A minibinder against serine acetyltransferase

A tryptophan lays its broad ring along a helix of serine acetyltransferase, with a second tryptophan one turn away and leucines and arginines farther along. This stretch is the site for a 64-residue helical minibinder. All structures and outcomes here are a computer model's predictions, with no laboratory measurement behind them.

Target sequence: MLEEVRVAREKDPALRGVSGLEVLFYPGIWAIWSYRLAHRLHRRRIPLLPRAISQVVRMLTGIEIHPGAVIGRRCFIDHGMGVVIGETAVVGDDVMLYHGTTLGSKGWWTDGDRLDKRHPTIGDRVVVGTGASILGPVVVGHDSVVGAHALVLQDIPAHSVVRAAKSDISAQIGKLTDEQIMEYCI

Starting binder: SMAIRIVEKTIELMEAMHRYFKKDYDENPDLSEEEREMDAEVIEILDIHYLVARTILEILRALQ

The predicted pose of the binder on its target:
Amino acid sequence: MLEEVRVAREKDPALRGVSGLEVLFYPGIWAIWSYRLAHRLHRRRIPLLPRAISQVVRMLTGIEIHPGAVIGRRCFIDHGMGVVIGETAVVGDDVMLYHGTTLGSKGWWTDGDRLDKRHPTIGDRVVVGTGASILGPVVVGHDSVVGAHALVLQDIPAHSVVRAAKSDISAQIGKLTDEQIMEYCI
Amino acid sequence: SMAIRIVEKTIELMEAMHRYFKKDYDENPDLSEEEREMDAEVIEILDIHYLVARTILEILRALQ
């Protein structure tokens, strides 16, 4: 049983009290395995098929990993829905990504040549929290934690904690109207 | 059925990819040690995906 399964059991507290075989139904494991196939085909310069595999896997798992990305060993993707990993991303060993995380570029209108490094580099043993966005050719240093919904647009030193801005909380005065609810949620 | 045809074609593609990487692993003298390990890993991954696809196909045929 592959080291991805072992790492999933070690890193996810929800899995520690469950049969080890249930891990095999986790979409993150299938996404990583399928990515490795697509990546090898991509390295061999096979046209179309690597991207087709990536898109089928996205359809099945909600996880989009470009075949050109370089992902180290024992990467664990938890839940996975809405994860995007771009073409020039580099992910180290023992990295954990929660659902909704983006390793993306800042935009095609600001990128150089298609071959340029335009996606993040994630150091070893980094944890990327739910919904965080790491954009551009920035480096997140090893052993860092990128907190839920954080936006990272610059290099982050090793052993850092990045936190999203705190919510602004206020009490309601009377019952909210439907119009007020719509204004807050849309 | 369309579902059976889709799975059959997927299996054929998996078999073609498996042959490609197996031939590369067995016969390519220019592989680095890293490249050989990548081929071996992909072959194992294809075996797992193939088993799942074959199981799905058998179930679909039994339901027909």
């Amino acid at each position: 049983m592959l080291e991805e399964v072992r790492v999933a059991r070690e890193k996810d507290p929800a899995l520690r009290g469950v049969s080890g075989l249930e891990v095999l139904f986790y979409p993150g494991i299938w996404a990583i395995w399928s990515y490795r196939l697509a990546h090898r085909l991509h390295r061999r310069r096979i046209p179309l098929l690597p991207r087709a595999i990536s898109q089928v896997v996205r359809m099945l798992t909600g996880i989009e990993i470009h075949p050109g990305a370089v992902i180290g060993r024992r990467c664990f993707i938890d839940h996975g829905m809405g994860v995007v990993i771009g073409e020039t991303a580099v992910v180290g060993d023992d990295v954990m990504l929660y659902h909704g995380t983006t390793l993306g570029s800042k935009g095609w209108w600001t990128d150089g040549d298609r071959l340029d490094k335009r996606h993040p580099t994630i150091g070893d043993r980094v944890v990327v929290g739910t919904g965080a966005s790491i954009l551009g050719p920035v480096v997140v240093g090893h052993d860092s934690v990128v907190g839920a919904h954080a936006l990272v647009l610059q290099d982050i030193p090793a052993h850092s904690v990045v936190r999203a801005a705190k919510s602004d909380i206020s009490a309601q005065i009377g019952k909210l109207t439907d119009e007020q609810i719509m204004e807050y949620c849309i | 059925s369309m579902a059976i045809r889709i799975v059959e074609k997927t299996i054929e593609l998996m078999e073609a990819m498996h042959r490609y990487f197996k031939k590369d692993y067995d016969e390519n003298p220019d592989l680095s040690e890293e490249e050989r390990e990548m081929d071996a890993e992909v072959i194992e991954i294809l075996d797992i995906h193939y088993l799942v696809a074959r199981t799905i196909l058998e179930i679909l045929r039994a339901l027909q």

At the start, the binder's first helix sets Met17 and Phe21 against the target's leucines, while its second runs from the target's Arg40 and Arg44 to Trp30 and Trp33. Each variant changes the template, meaning the best design so far, and is compared with it.

The M17L variant is predicted to bind about as well as the template. The binder's Met17 rests on the target's Leu37 and Leu49, whereas leucine keeps Leu49 and trades Leu37 for Leu41. One greasy side chain seems to stand in for another on this nonpolar patch. The template stays.

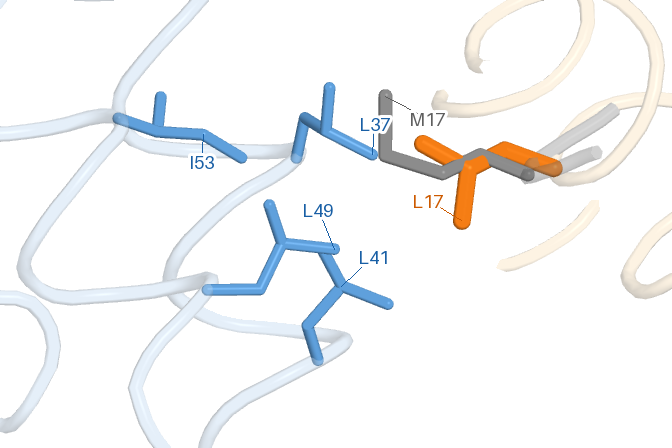
M17L beside target Leu37, Leu41, Leu49 and Ile53, with the old side chain gray, the new one orange and the target's residues blue. Each close-up shows one of several predicted models, with close polar atoms joined by dashes; the text follows the consensus of the predictions, so the two can differ.

Where M17V/D24P is made, predicted affinity is preserved. The shorter valine reaches only the target's Leu41, and proline gives up Asp24's salt bridges to the target's Arg40 and Arg44. Meanwhile the binder's Tyr20 settles against target Leu41 and Arg44, and its Phe21 against Arg44, which may offset the losses. Neither change is kept.

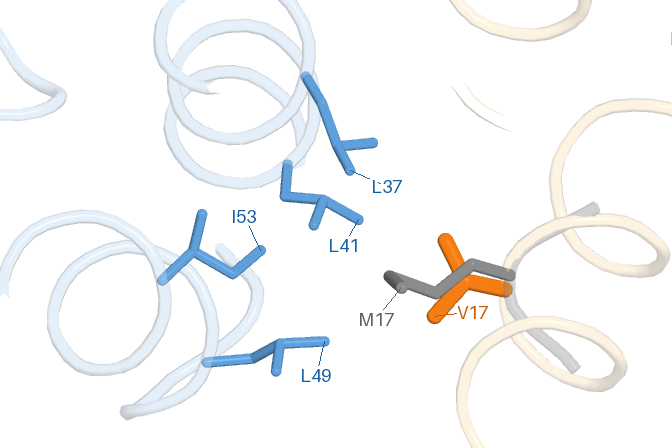
M17V near target Leu37, Leu41, Leu49 and Ile53.

Relative to the template, F21Y/I48W is predicted to strongly disfavor complex formation. In the template, Phe21 lies against the target's Arg40 and Leu41, and Ile48 against its Trp30 and Trp33. The variant has no reliable placement on the target, so its contacts cannot be read. An added hydroxyl or a much bulkier ring could each disturb close packing, but the effects cannot be separated, and the pair is dropped.

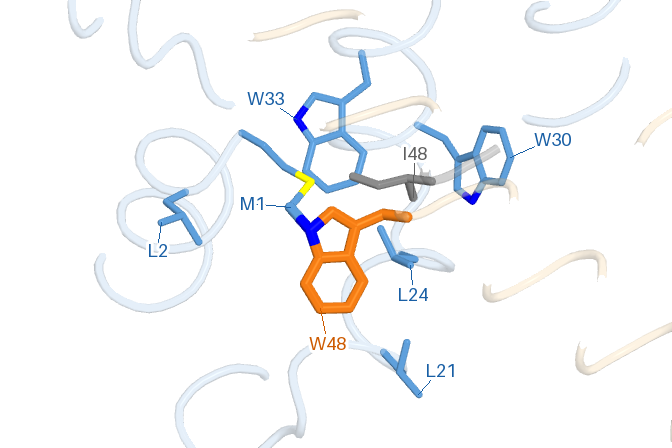
I48W with target residues including Met1, Leu2, Trp30 and Trp33.

Should the binder carry R36K, its affinity is expected to hold steady. The binder's own Arg36, on the second helix, makes no lasting contact with the target, and neither does lysine. A swap that keeps the charge and stays clear of the target plausibly matters little. The template is unchanged.

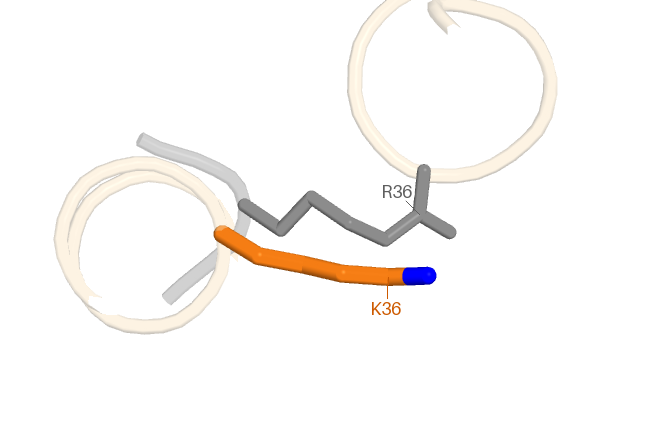
R36K, with no target residue near enough to draw.

The D39I variant shows poorer predicted binding. The binder's Asp39, on the second helix, forms salt bridges with the target's Arg40 and Arg44, while isoleucine only grazes Arg44. A hydrocarbon side chain cannot balance positive charge or accept hydrogen bonds, which likely explains the decline. Asp39 stays.

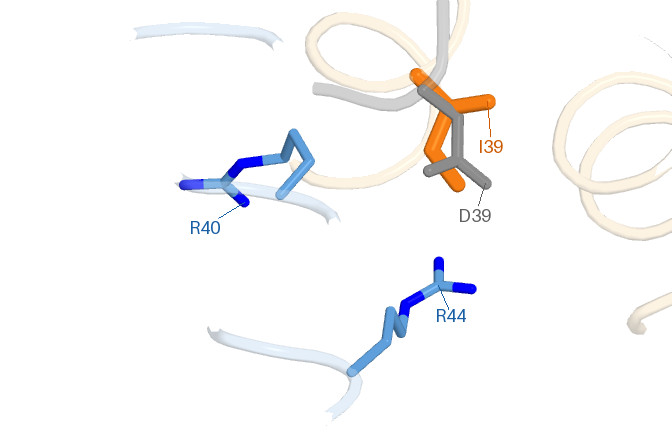
D39I next to target Arg40 and Arg44.

The H49Y variant binds better, the model predicts. The binder's His49 already sits against the target's Trp30 and Trp33 and hydrogen bonds to Ser34. Tyrosine keeps all of this and adds hydrogen bonding to the backbone of Trp30 and Ser34. Elsewhere, the binder's Glu41 comes to rest on target Arg36. Tyrosine's longer reach probably lets its hydroxyl find the backbone while its ring stays against the tryptophans. This variant becomes the template.

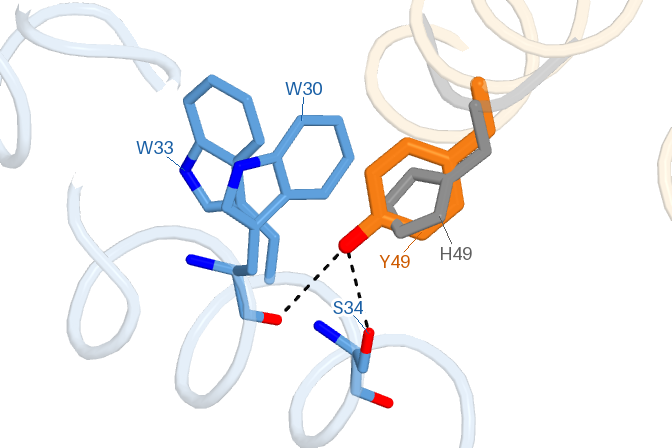
H49Y among target Trp30, Trp33 and Ser34.

With R5D/M38E, computed affinity stays level. Binder position 5 has no steady target contact as either residue. At position 38, glutamate lies along the target's Arg40 as methionine does, and adds salt bridges to Arg40 and Arg43. The binder's Glu35 also gains a backbone hydrogen bond with Arg40, but its Asp24 loses its salt bridge to that arginine. The acids may be competing for one partner, and exposed salt bridges often repay little more than the cost of displacing water. Neither change is kept.

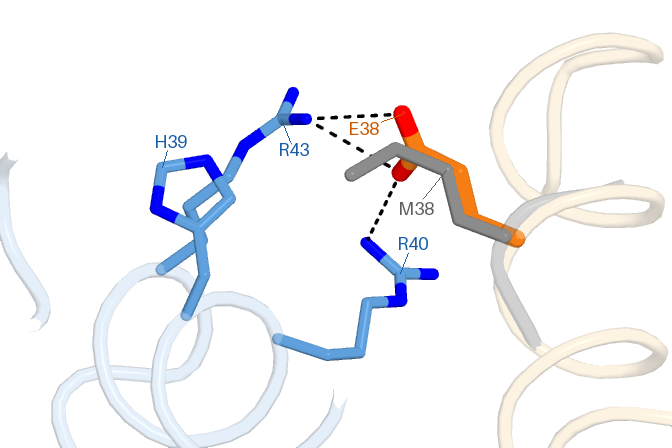
M38E near target His39, Arg40 and Arg43.

Compared with the template, E41D seems in the model to leave complex formation unaffected. The binder's Glu41 leans on the target's Arg36 but sits near the like charge of its Glu4. The shorter aspartate withdraws from both and just brushes target Met1, while the binder's Tyr20 picks up target Arg44. Relieved repulsion may cancel lost packing. The template stays.

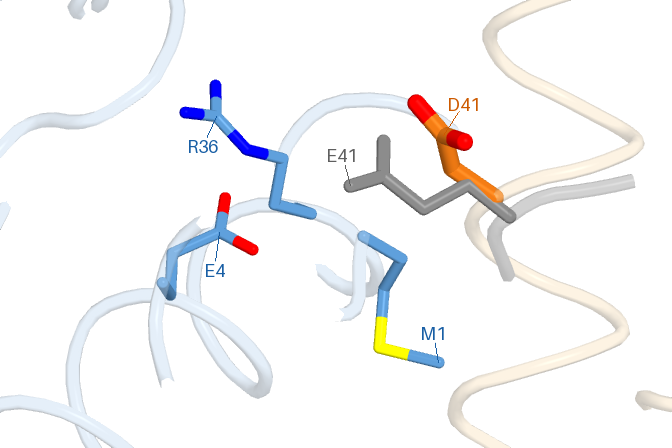
E41D with target Met1, Glu4 and Arg36.

Should the binder carry N28R/E41D, its affinity is predicted to rise. Asn28, in the binder's loop, skims the target's Arg44, and arginine there has no steady target contact. Asp41 again leaves the target's Glu4 and Arg36, this time packing against Leu2. The binder's Tyr20 and Phe21 gain contact with target Arg44 and its Glu37 pairs with target Arg73, although Asp24 lets go of Arg40. Since E41D alone makes no clear difference, the gain seems to need Arg28, by itself or with Asp41, but the contacts do not show how it acts. Both changes enter the template.

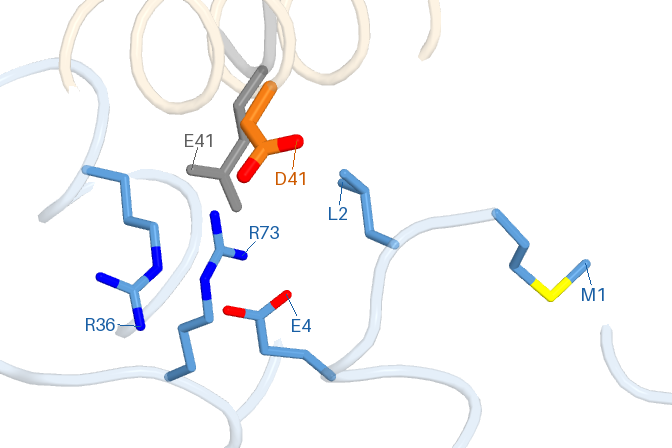
E41D with target Met1, Leu2, Glu4, Arg36 and Arg73.

The D41L variant shows weaker binding in the prediction. The binder's Asp41 rests on the target's Leu2. Leucine moves over to target Met1, and the binder's Ile45 loses Leu2 as well. The bulkier side chain may displace the target's N-terminal end, so a nonpolar neighbor does not guarantee that a nonpolar change will help. Asp41 stays.

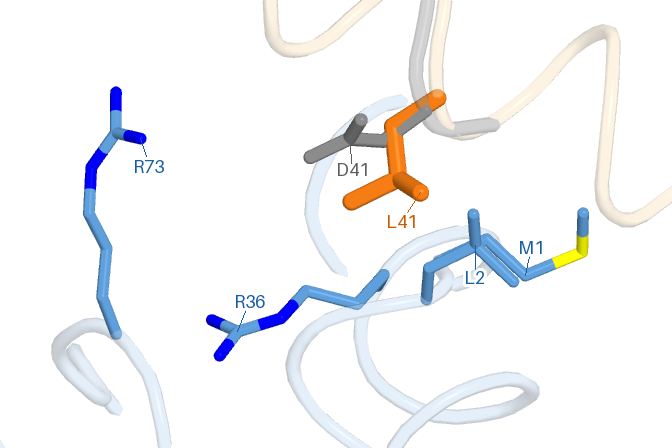
D41L near target Met1, Leu2, Arg36 and Arg73.

The D41E/Y49H variant is predicted to bind far worse. Glutamate at binder position 41 returns to the vicinity of the target's Glu4, and both it and Ile45 lose target Leu2. Histidine keeps the packing on target Trp30 and Trp33 and the hydrogen bond to Ser34, but lacks tyrosine's bonds to the backbone. The binder's Met17 regains target Leu49. The earlier single changes suggest that losing tyrosine is a major cause, though glutamate may add to it. The template stands.

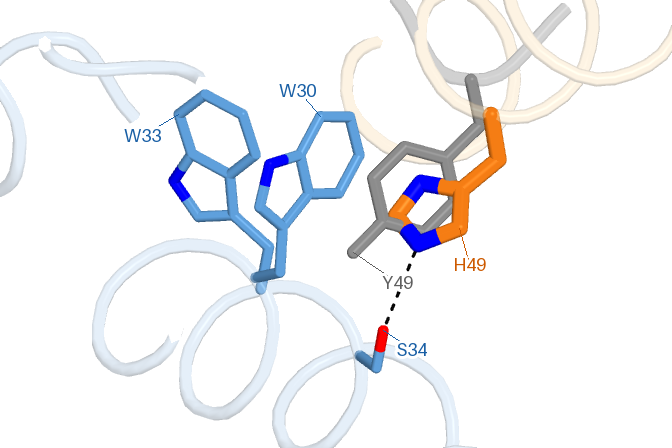
Y49H among target Trp30, Trp33 and Ser34.

Where Y20P/E37L is made, predicted affinity falls sharply. The binder's Tyr20 hydrogen bonds to the target's Arg44 and packs against Arg44 and Ile46, and its Glu37 pairs with target Arg73. Neither replacement holds a target contact. The binder's Phe21 also loses target Leu37, and its Val52 loses Trp30. Proline may distort the first helix, since it lacks a backbone hydrogen bond donor, but the lost salt bridge could matter too. Both changes are discarded.

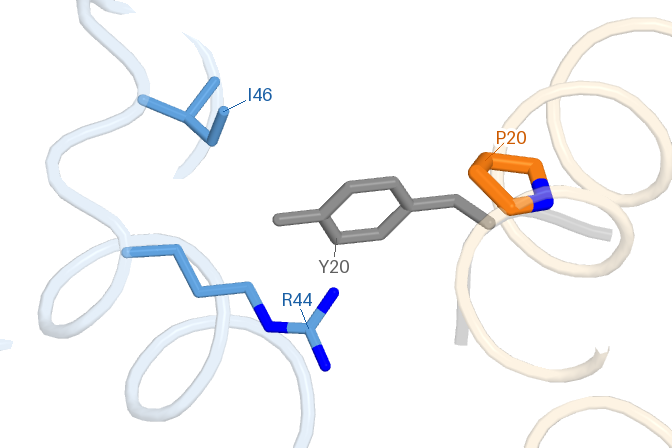
Y20P beside target Arg44 and Ile46.

Relative to the template, D39K is predicted to weigh heavily against complex formation. The binder's Asp39 pairs with the target's Arg40 and Arg44, whereas lysine presses a positive charge against Arg40. The binder's Met17 and Phe21 lose target Leu37 as its Ile45 and Tyr49 take it up, and Phe21 also leaves Arg44. With isoleucine costly here and lysine more so, this position appears to need its negative charge. Asp39 stays.

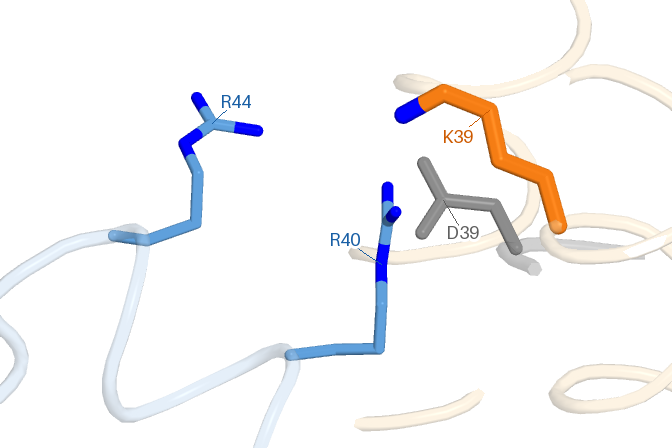
D39K next to target Arg40 and Arg44.

Should the binder carry D24E/D41E, its affinity is expected to stay about the same. Glu24 keeps aspartate's salt bridge to the target's Arg44, though the binder's Tyr20 loses its hydrogen bond there. Glu41 gives up target Leu2 and barely reaches target Arg36. Either acid seems acceptable at these positions, which further points to histidine as the main trouble in D41E/Y49H. The template is retained.

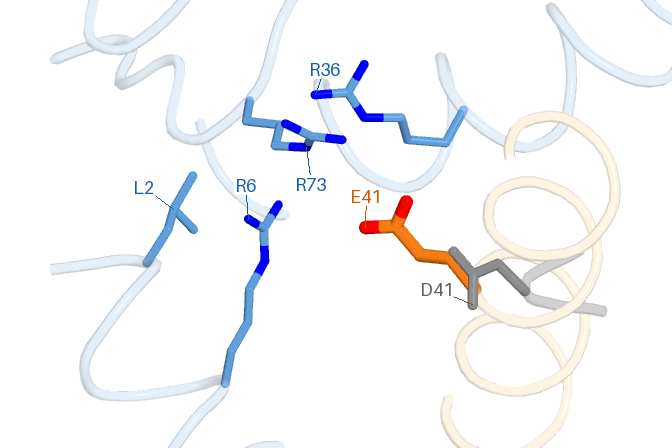
D41E near target Leu2, Arg6, Arg36 and Arg73.

The E35S/L46R variant shows much poorer predicted binding. The binder's Glu35 only brushes the target's Arg40, and serine has no lasting contact. Leu46 packs against target Leu37, which arginine hardly touches, and the binder's Ile45 and Tyr49 move onto that leucine. The binder's Arg28 ends up near the like charge of target Arg40, while Phe21, Glu37 and Met38 lose target Arg44, Arg73 and Arg40, respectively. A charge on the nonpolar patch is a plausible cause, but neither change is tested alone. The pair is dropped.

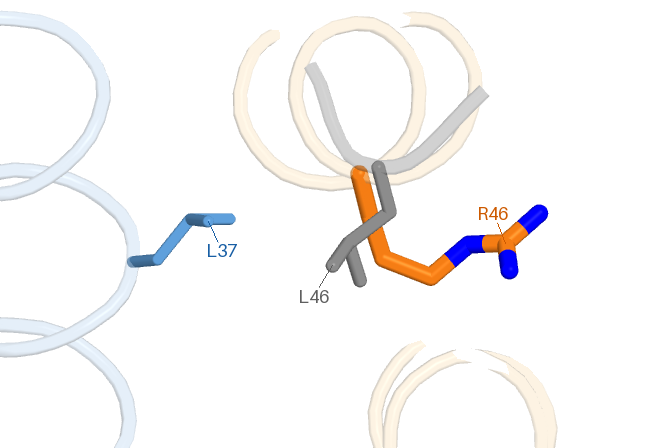
L46R beside target Leu37.

The V52L variant binds about equally, according to the model. Valine and leucine at this position on the binder's second helix both rest on the target's Trp30, whose ring seems content with either nonpolar partner. Val52 stays.

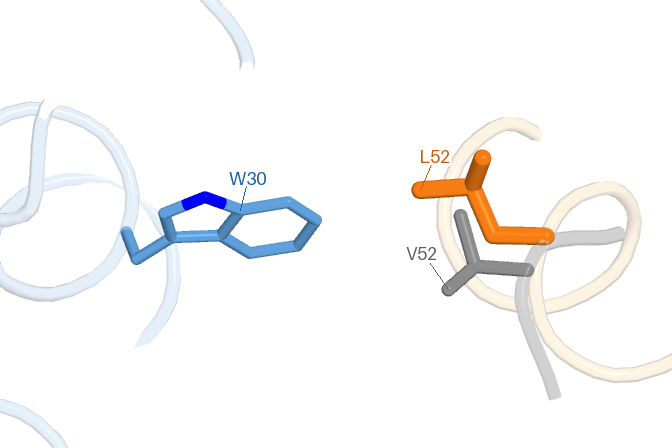
V52L against target Trp30.

The best design overall is N28R/E41D/H49Y. It is predicted to bind far better than the starting binder, and its interface is modelled with confidence.

Final binder: SMAIRIVEKTIELMEAMHRYFKKDYDERPDLSEEEREMDADVIEILDIYYLVARTILEILRALQ

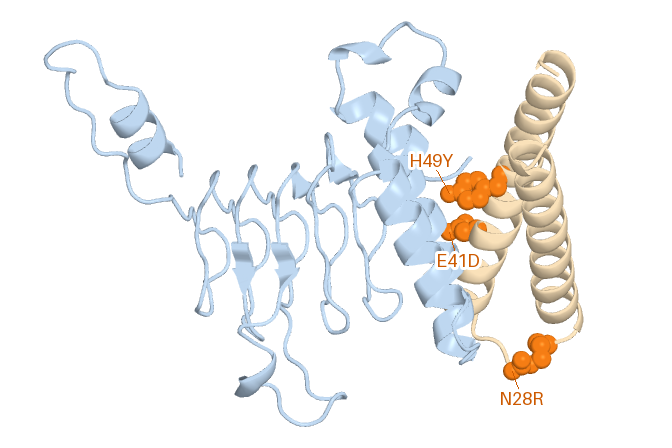
The final complex, with the target pale blue, the binder pale orange and the side chains that differ from the start as orange spheres.

At the target's Trp30, Trp33 and Ser34, the predictions favor tyrosine over histidine at binder position 49, a ring that both packs and hydrogen bonds to the backbone. Nonpolar Ile45, Ile48 and Val52 surround it. Across the target's leucines they favor the nonpolar surface of Met17, Phe21, Val42 and Leu46, with some freedom of shape at position 17, as at 52.

At the target's Arg40 and Arg44, the predictions favor an acid at binder position 39, supported by Tyr20 and an acid at 24, while Glu37 meets target Arg73. Position 41 does better as an acid than as leucine, and Arg28 with Asp41 is favored for reasons the contacts leave unclear. The predictions argue against a nonpolar or positive residue at 39. On the weaker evidence of paired changes, they also warn against proline at 20, arginine at 46 and extra bulk at 21 and 48.